User: How does an antibody grip a surface where acidic side chains, exposed arginines and a small nonpolar patch lie close together? My target is a DUF1488 domain-containing protein from Paraburkholderia.

Target sequence: MHRVFSHRNFEIHVKLTEASSGLYDATFRITGGDNAGVVDELGAETRLRNGPFTPERALQIAEEVGQVTIDAVIGEDAS

Starting antibody Fv: VH: EVQLVESGGGLVQPGRSLRLSCTTSGFTFSNYNMSWFRQAPGKGLEWVGFIRSKAFGETAEYAAFVKGRFTISRDDSRSIAYLQMTSLKPEDTAVYYCSRFLLFSSAAAYWGQGTLVTVSS VL: DILMTQTPLSLSVTPGQPASISCKSSQSLLNAFGGSWLYWYLQKPGQSPQLLIYEASRRLSGVPERFSGSGSGTDFTLKIRRVEAEDVGVYYCMQTYGDSYTFGQGTKVEIK

Here is the predicted structure of the unmutated complex.
């Protein structure tokens, strides 16, 4: 399952992988940004490790984490 | 720029406790997941554990060898990570490193210089 | 725990010649986006480890272009196209797929 959230000209891509009946692990990637420092800090992928979760909860957490990460990356870049 | 400085290492007897500190600067500490690694003299690298940022739930995970003996914590107001070690064994003798992950990755991109812990009678 | 096996454990290289280090995992490290949770570190003599490559093939900014990572799943390679004197040290692969993060044994690279 793949869901995309938009935040401040970035995209949060979330993929859910079933870990057990009705419970999922989430892997997510943030795309966007326009300089090398931001690209490195976003890395490539990460995951929620304190799961598994229901699909609804996994998506909620991934969106919230993604939004905070994007805000942090913009804040680290602000002059 | 980004700086991490470990402190609190030293000689300690088996069965005793020791608290390591990782003092950081040059970044917004509260946004980052932090990790501890170790390296026994003449040996390879070993992961000890990590603690998540608030955004990721502020929880810690540990390598299996820890078996409840170590606790990782953080003080975001002071920009410090801690490694509390208890029930120390001679095999815990190592240089301990703190590290900052990249913001959105388990890539440990920034490392301190390490602090030596020697567990010996 | 996921076992990480590096070969060779030691490498002696003439300056300007290529070097290649293999890392094999006991389980697939493939993530949901098709990348692999595999990382390469260099520890120079007397220094802390430094990250070279993340997600198997992504070079960290500031790392020289002579370093490249490749592979997917269980088989990974770090290549140094032309070894320089400052490249001596111990190279480690690490995985973050498992519950515990684990390293390979290390590959010592020396200049001959």
């Amino acid at each position: 399952m793949h869901r995309v959230f938009s935040h401040r000209n970035f995209e949060i891509h979330v993929k859910l992988t079933e870990a057990s009946s009705g419970l999922y692990d989430a892997t997510f990637r943030i795309t966007g940004g326009d300089n090398a420092g931001v690209v490195d800090e976003l890395g490539a992928e990460t995951r929620l490790r304190n799961g598994p979760f229901t699909p609804e909860r996994a998506l909620q957490i991934a969106e919230e984490v993604g939004q905070v990460t994007i805000d942090a990356v913009i804040g680290e870049d602000a002059s | 720029e980004v700086q991490l400085v470990e402190s609190g290492g030293g000689l300690v007897q088996p069965g005793r406790s020791l608290r390591l500190s990782c003092t950081t600067s040059g970044f917004t500490f509260s946004n980052y997941n932090m990790s501890w690694f170790r390296q026994a003299p003449g040996k390879g690298l070993e992961w000890v554990g990590f603690i998540r940022s608030k955004a990721f739930g502020e929880t810690a995970e540990y390598a299996a060898f820890v078996k409840g003996r170590f606790t990782i914590s953080r003080d975001d107001s002071r920009s410090i990570a801690y490694l509390q070690m208890t029930s120390l064994k001679p095999e815990d003798t190592a240089v301990y490193y703190c590290s900052r992950f990249l913001l959105f990755s388990s890539a440990a991109a920034y490392w301190g210089q390490g602090t030596l812990v020697t567990v010996s009678s | 725990d996921i076992l990480m096996t590096q070969t060779p454990l030691s490498l002696s290289v003439t300056p300007g010649q290529p070097a290649s280090i293999s890392c094999k995992s006991s389980q697939s490290l493939l993530n949901a986006f098709g990348g692999s949770w595999l990382y390469w570190y260099l520890q120079k003599p007397g220094q802390s480890p430094q990250l070279l490559i993340y997600e198997a093939s992504r070079r960290l900014s500031g790392v020289p272009e002579r370093f490249s990572g490749s592979g997917s799943g269980t088989d990974f390679t770090l290549k140094i196209r032309r070894v320089e004197a400052e490249d001596v040290g111990v190279y480690y692969c690490m995985q973050t797929y498992g519950d515990s993060y684990t390293f390979g044994q290390g590959t010592k690279v020396e200049i001959k």

Expert: It has to match charge and shape together, since burying a charge costs favorable interactions with water. All structures and binding outcomes here are computed predictions, not measurements. Binder residues carry HC or LC for heavy or light chain, and unprefixed residues are the target's. Numbering is sequential along each chain. Each variant is built on, and compared with, the best design so far, the incumbent.

User: Explain what HC R52E does to binding.

Expert: It enhances predicted binding and is carried forward. HC Arg52, in CDR-H2, sits near the equally positive Arg49. Glutamate only grazes Arg49, and HC Glu61 loses its salt bridge there, so the gain probably reflects relief from repulsion.

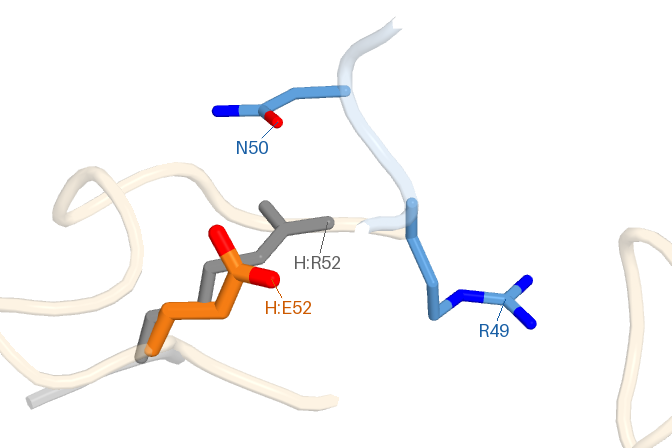
HC R52E beside Arg49 and Asn50, with the old side chain gray, the new one orange and target residues blue. Throughout, dashed lines are the polar contacts of just the one model drawn; the text follows the consensus of the predictions, so the two can differ.

User: Is the HC F50E plus LC Y97D variant going to bind worse?

Expert: Yes, it is predicted to. HC Glu50 adds a salt bridge to Arg49, where phenylalanine simply rests, and LC Asp97 keeps the backbone hydrogen bond to Arg47. Desolvating two more acids may cost more than the bridge repays.

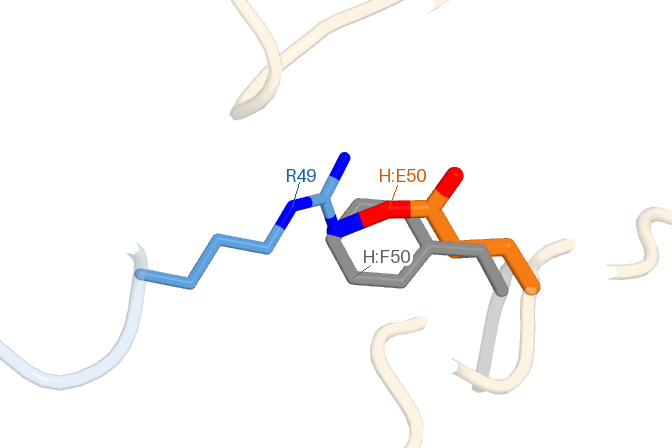
HC F50E beside Arg49.

User: Is HC S105T worse at binding than the incumbent?

Expert: Yes, far worse in the model. This CDR-H3 serine lightly brushes Leu42 through Thr46, whereas threonine reaches only Ala44 and Glu45. HC Phe104 gains a hydrogen bond to Thr46, but HC Leu102 loses its packing against Glu41. The extra methyl may shift a closely fitted loop.

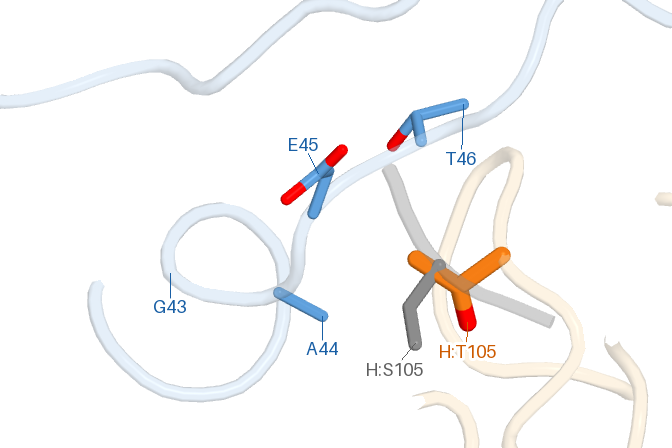
HC S105T beside Gly43, Ala44, Glu45 and Thr46.

User: Explain what LC F33D does.

Expert: It greatly impairs predicted binding. LC Phe33, in CDR-L1, covers a strand surface including His13, Lys15, Thr27, Phe28 and Arg29. With aspartate, the binder cannot be placed reliably. A small charged group presumably cannot replace the ring's broad contact.

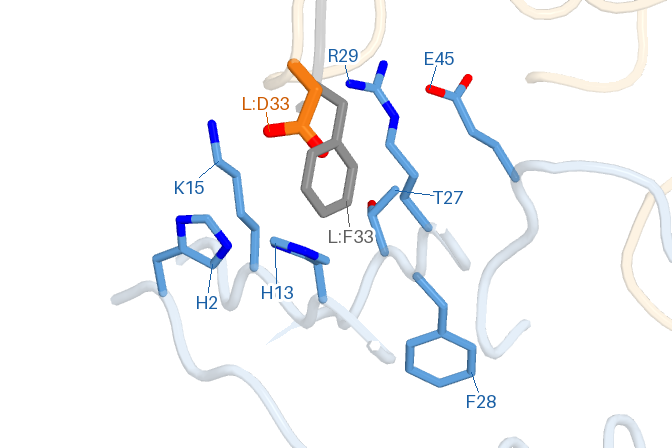
LC F33D laid onto the earlier design's pose, near His13, Lys15, Thr27, Phe28 and Arg29.

User: Is HC L103G going to bind worse?

Expert: No, it is predicted to bind far better and becomes the incumbent. The CDR-H3 leucine lies against helix residues Thr69, Ala72 and Val73. Glycine gives these up while retaining a backbone hydrogen bond to Glu41, and some neighboring packing also disappears. The contacts do not explain the gain, though glycine may ease loop strain.

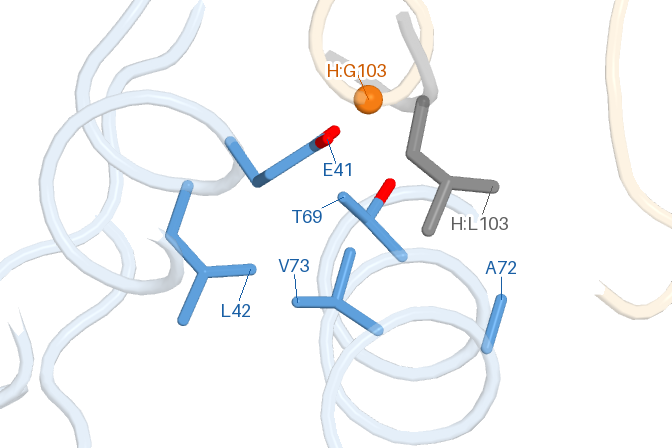
HC L103G near Glu41, Leu42, Thr69, Ala72 and Val73.

User: Is LC T96D worse than the incumbent?

Expert: Yes, its computed binding is far worse. Aspartate keeps this CDR-L3 position's backbone hydrogen bond to Arg47 and adds a salt bridge, but LC Tyr97 loses its own backbone bond there. The charge may disturb how the loop cradles the arginine.

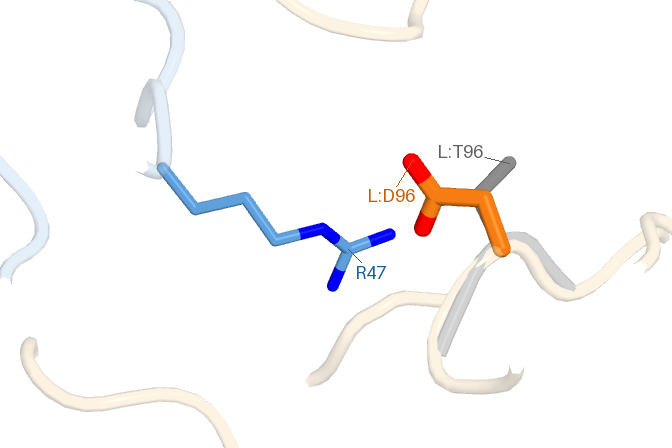
LC T96D beside Arg47.

User: Explain what HC F56L with LC T96D does.

Expert: The pair greatly impairs modelled binding. In CDR-H2, leucine preserves phenylalanine's contact with Val65 and adds a backbone hydrogen bond to Asn50. LC Asp96 keeps its backbone bond, but LC Trp37 loses its packing against Arg47. LC T96D is the likelier cause, given its effect alone.

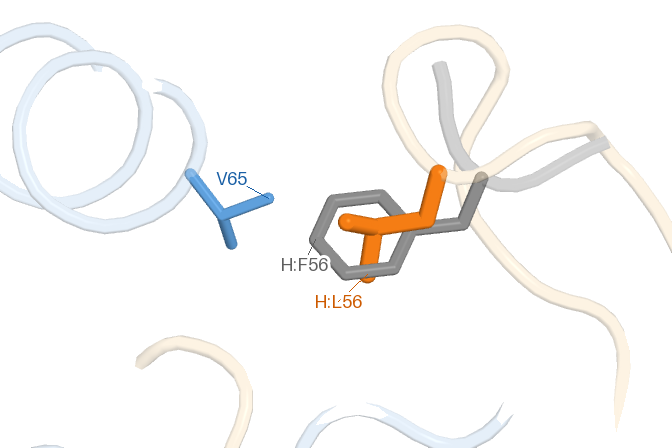
HC F56L beside Val65.

User: Is HC N31I with LC T96D going to bind worse?

Expert: Yes, worse by prediction. In CDR-H1, isoleucine touches Ala72 as asparagine does, and LC Asp96 retains the backbone bond to Arg47. These contacts leave the decline unexplained, although the aspartate is again suspect.

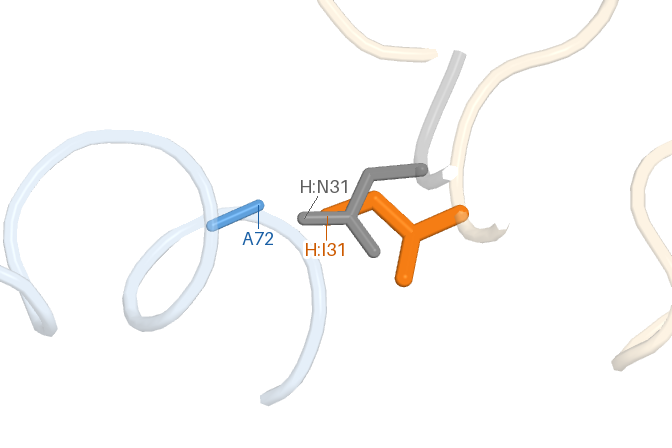
HC N31I beside Ala72.

User: Is HC F56L with LC Y97G worse than the incumbent?

Expert: No, predicted binding is comparable, and the incumbent stays. Leucine still meets Val65. LC Gly97 loses the backbone bond to Arg47, while HC Tyr32 gains a hydrogen bond to Ala72's backbone and LC Arg58 meets Gly43. These shifts may cancel.

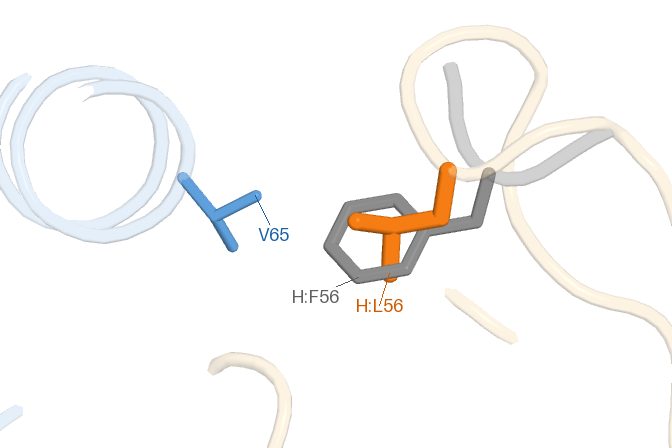
HC F56L near Val65.

User: Explain what HC S105R with LC F33L does.

Expert: It severely impairs predicted binding. In the incumbent, HC Ser105 rests against Ala44 and LC Phe33 spans the strands. The variant has no dependable bound arrangement, so crowding by arginine, loss of the ring or both could be responsible.

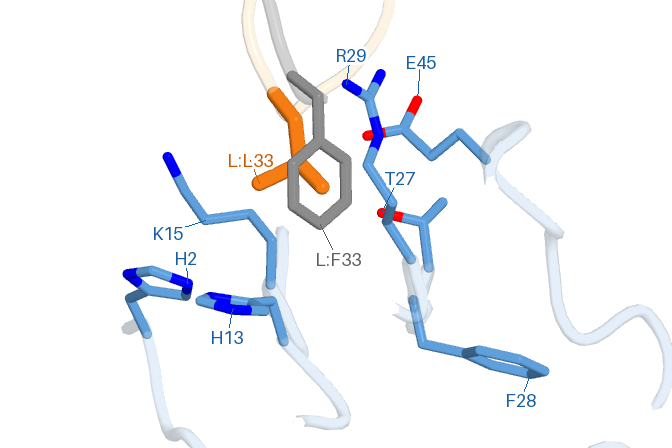
LC F33L near His13, Lys15, Thr27, Phe28, Arg29 and Glu45.

User: Is HC S105R with LC S61N going to bind worse?

Expert: Yes, far worse in the model. HC Arg105 leaves Ala44 and lies against Arg49, pairing like charges. In CDR-L2, LC Asn61 reaches Ala36 and keeps the backbone bond to Asp40, but lacks serine's side-chain bond. Either replacement could hurt.

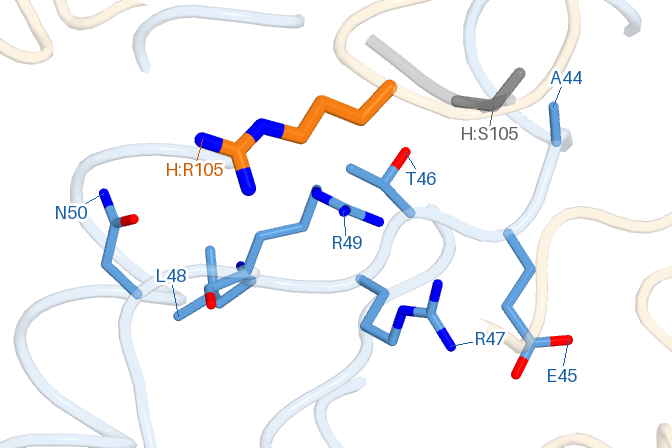
HC S105R near the target stretch from Ala44 to Asn50.

User: Is LC Y54H with LC S61I worse than the incumbent?

Expert: Yes, it is expected to bind worse. Framework residue LC Tyr54 and LC Ser61 both offer hydroxyls to Asp40. Histidine touches Gly43 instead, while isoleucine contacts Ala36 and Asp40 and retains only the backbone bond. The carboxylate is probably left short of partners.

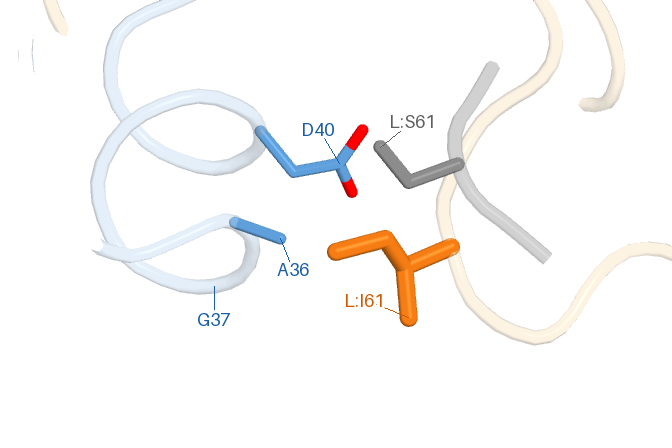
LC S61I beside Ala36, Gly37 and Asp40.

User: Explain what LC E55R with LC S61I does.

Expert: It greatly impairs computed binding. LC Glu55, in CDR-L2, hydrogen-bonds to Glu45's backbone despite their like charges. Arginine trades that bond for a salt bridge but approaches positive Arg29, while isoleucine again removes a hydroxyl from Asp40. Neither effect is isolated.

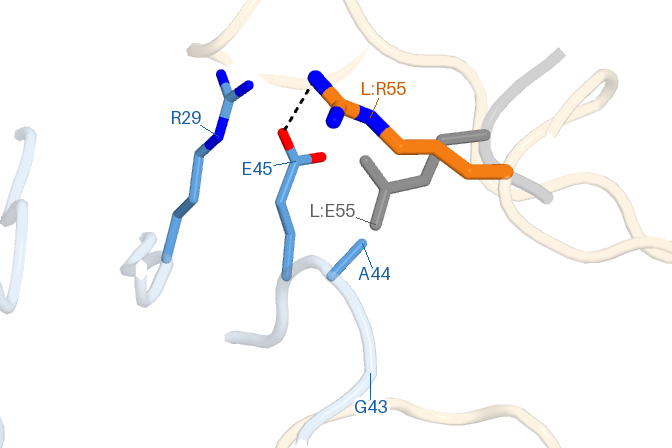
LC E55R near Arg29, Gly43, Ala44 and Glu45.

User: Is HC Y32E with HC E52Q going to bind worse?

Expert: Yes, far worse by prediction. In this incumbent HC Glu52 forms a salt bridge with Arg49, which neutral glutamine cannot. HC Tyr32 skims Glu41, Ala72 and Val73, whereas glutamate finds no lasting partner. The lost bridge and an added acid near Glu41 may both contribute.

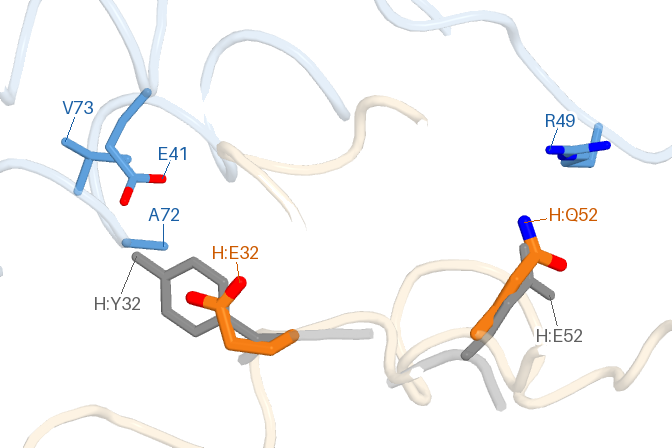
HC Y32E and HC E52Q with Glu41, Arg49, Ala72 and Val73.

User: Is HC N31I with HC F104G worse than the incumbent?

Expert: No, it is predicted to bind better, and both replacements are kept. HC Ile31 adds Val68 to the existing Ala72 contact. HC Gly104 gives up the ring's contacts with Val68 and Thr69, merely brushing Thr46 and Arg47. New hydrogen bonds link HC Gly57 and HC Thr59 to Asn50, and LC Tyr101 to Arg49. A slimmer CDR-H3 may let other loops settle closer, but the credit belongs to the pair.

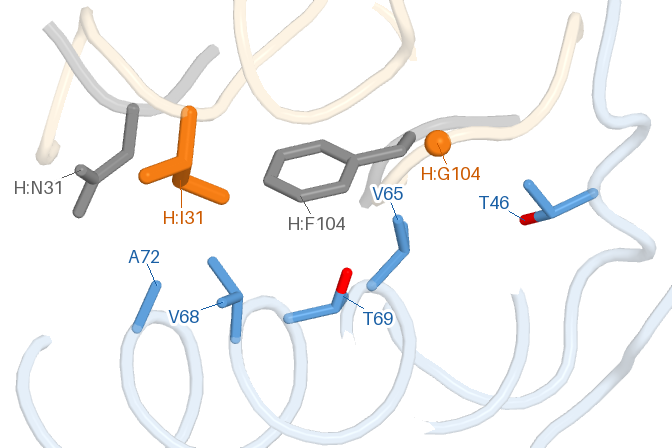
HC F104G and HC N31I with Thr46, Val65, Val68, Thr69 and Ala72.

User: Explain what HC A55V with LC Y97A does.

Expert: It leaves predicted binding about unchanged, so the incumbent stays. In CDR-H2, valine firms up alanine's faint contact with Val68. LC Ala97 loses the backbone bond to Arg47, LC Asp99 its salt bridge to Arg49, and HC Tyr110 its bond to Glu41. Added packing may offset these polar losses.

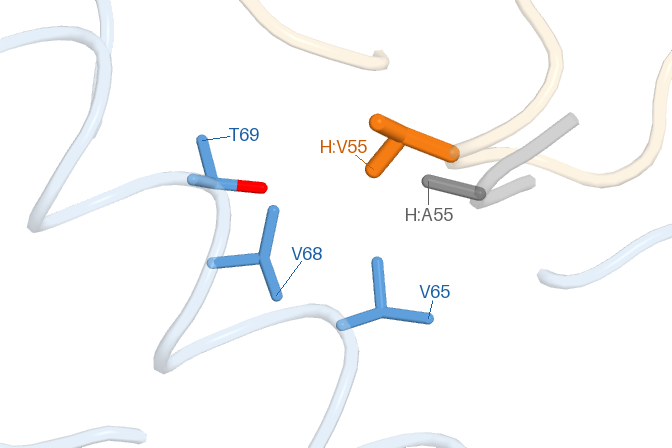
HC A55V near Val65, Val68 and Thr69.

User: Which design is best overall?

Expert: The one carrying HC N31I, HC R52E, HC L103G and HC F104G, with the light chain unchanged. It is predicted to bind far better than the start, with a confidently modelled interface.

Final design: VH: EVQLVESGGGLVQPGRSLRLSCTTSGFTFSIYNMSWFRQAPGKGLEWVGFIESKAFGETAEYAAFVKGRFTISRDDSRSIAYLQMTSLKPEDTAVYYCSRFLGGSSAAAYWGQGTLVTVSS VL: DILMTQTPLSLSVTPGQPASISCKSSQSLLNAFGGSWLYWYLQKPGQSPQLLIYEASRRLSGVPERFSGSGSGTDFTLKIRRVEAEDVGVYYCMQTYGDSYTFGQGTKVEIK

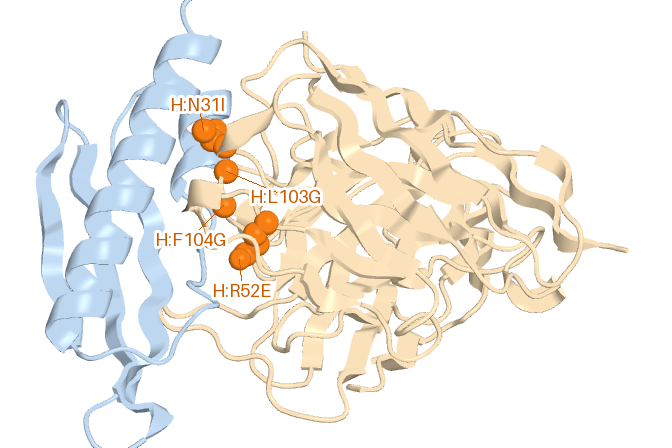
The final complex, with the target pale blue, the binder pale orange and side chains that differ from the start as orange spheres.

User: What does this target want from a binder?

Expert: The predictions favor an aromatic ring at LC 33 over the strands, an acid at HC 52 facing Arg49, and a compact CDR-H3 with HC Gly103 and HC Ser105. HC Gly104 and nonpolar HC Ile31 are favored as a pair. Combined replacements suggest keeping the hydroxyls of LC Tyr54 and LC Ser61 for Asp40. In the final model, HC Arg100 also pairs with Glu41, and the CDR-L3 backbone holds Arg47.

The predictions disfavor aspartate at LC 33 or LC 96 and extra bulk at HC 105. They also caution against adding charges just to make salt bridges: variants gaining one at HC 50, LC 55 or LC 96 all fare worse in the model.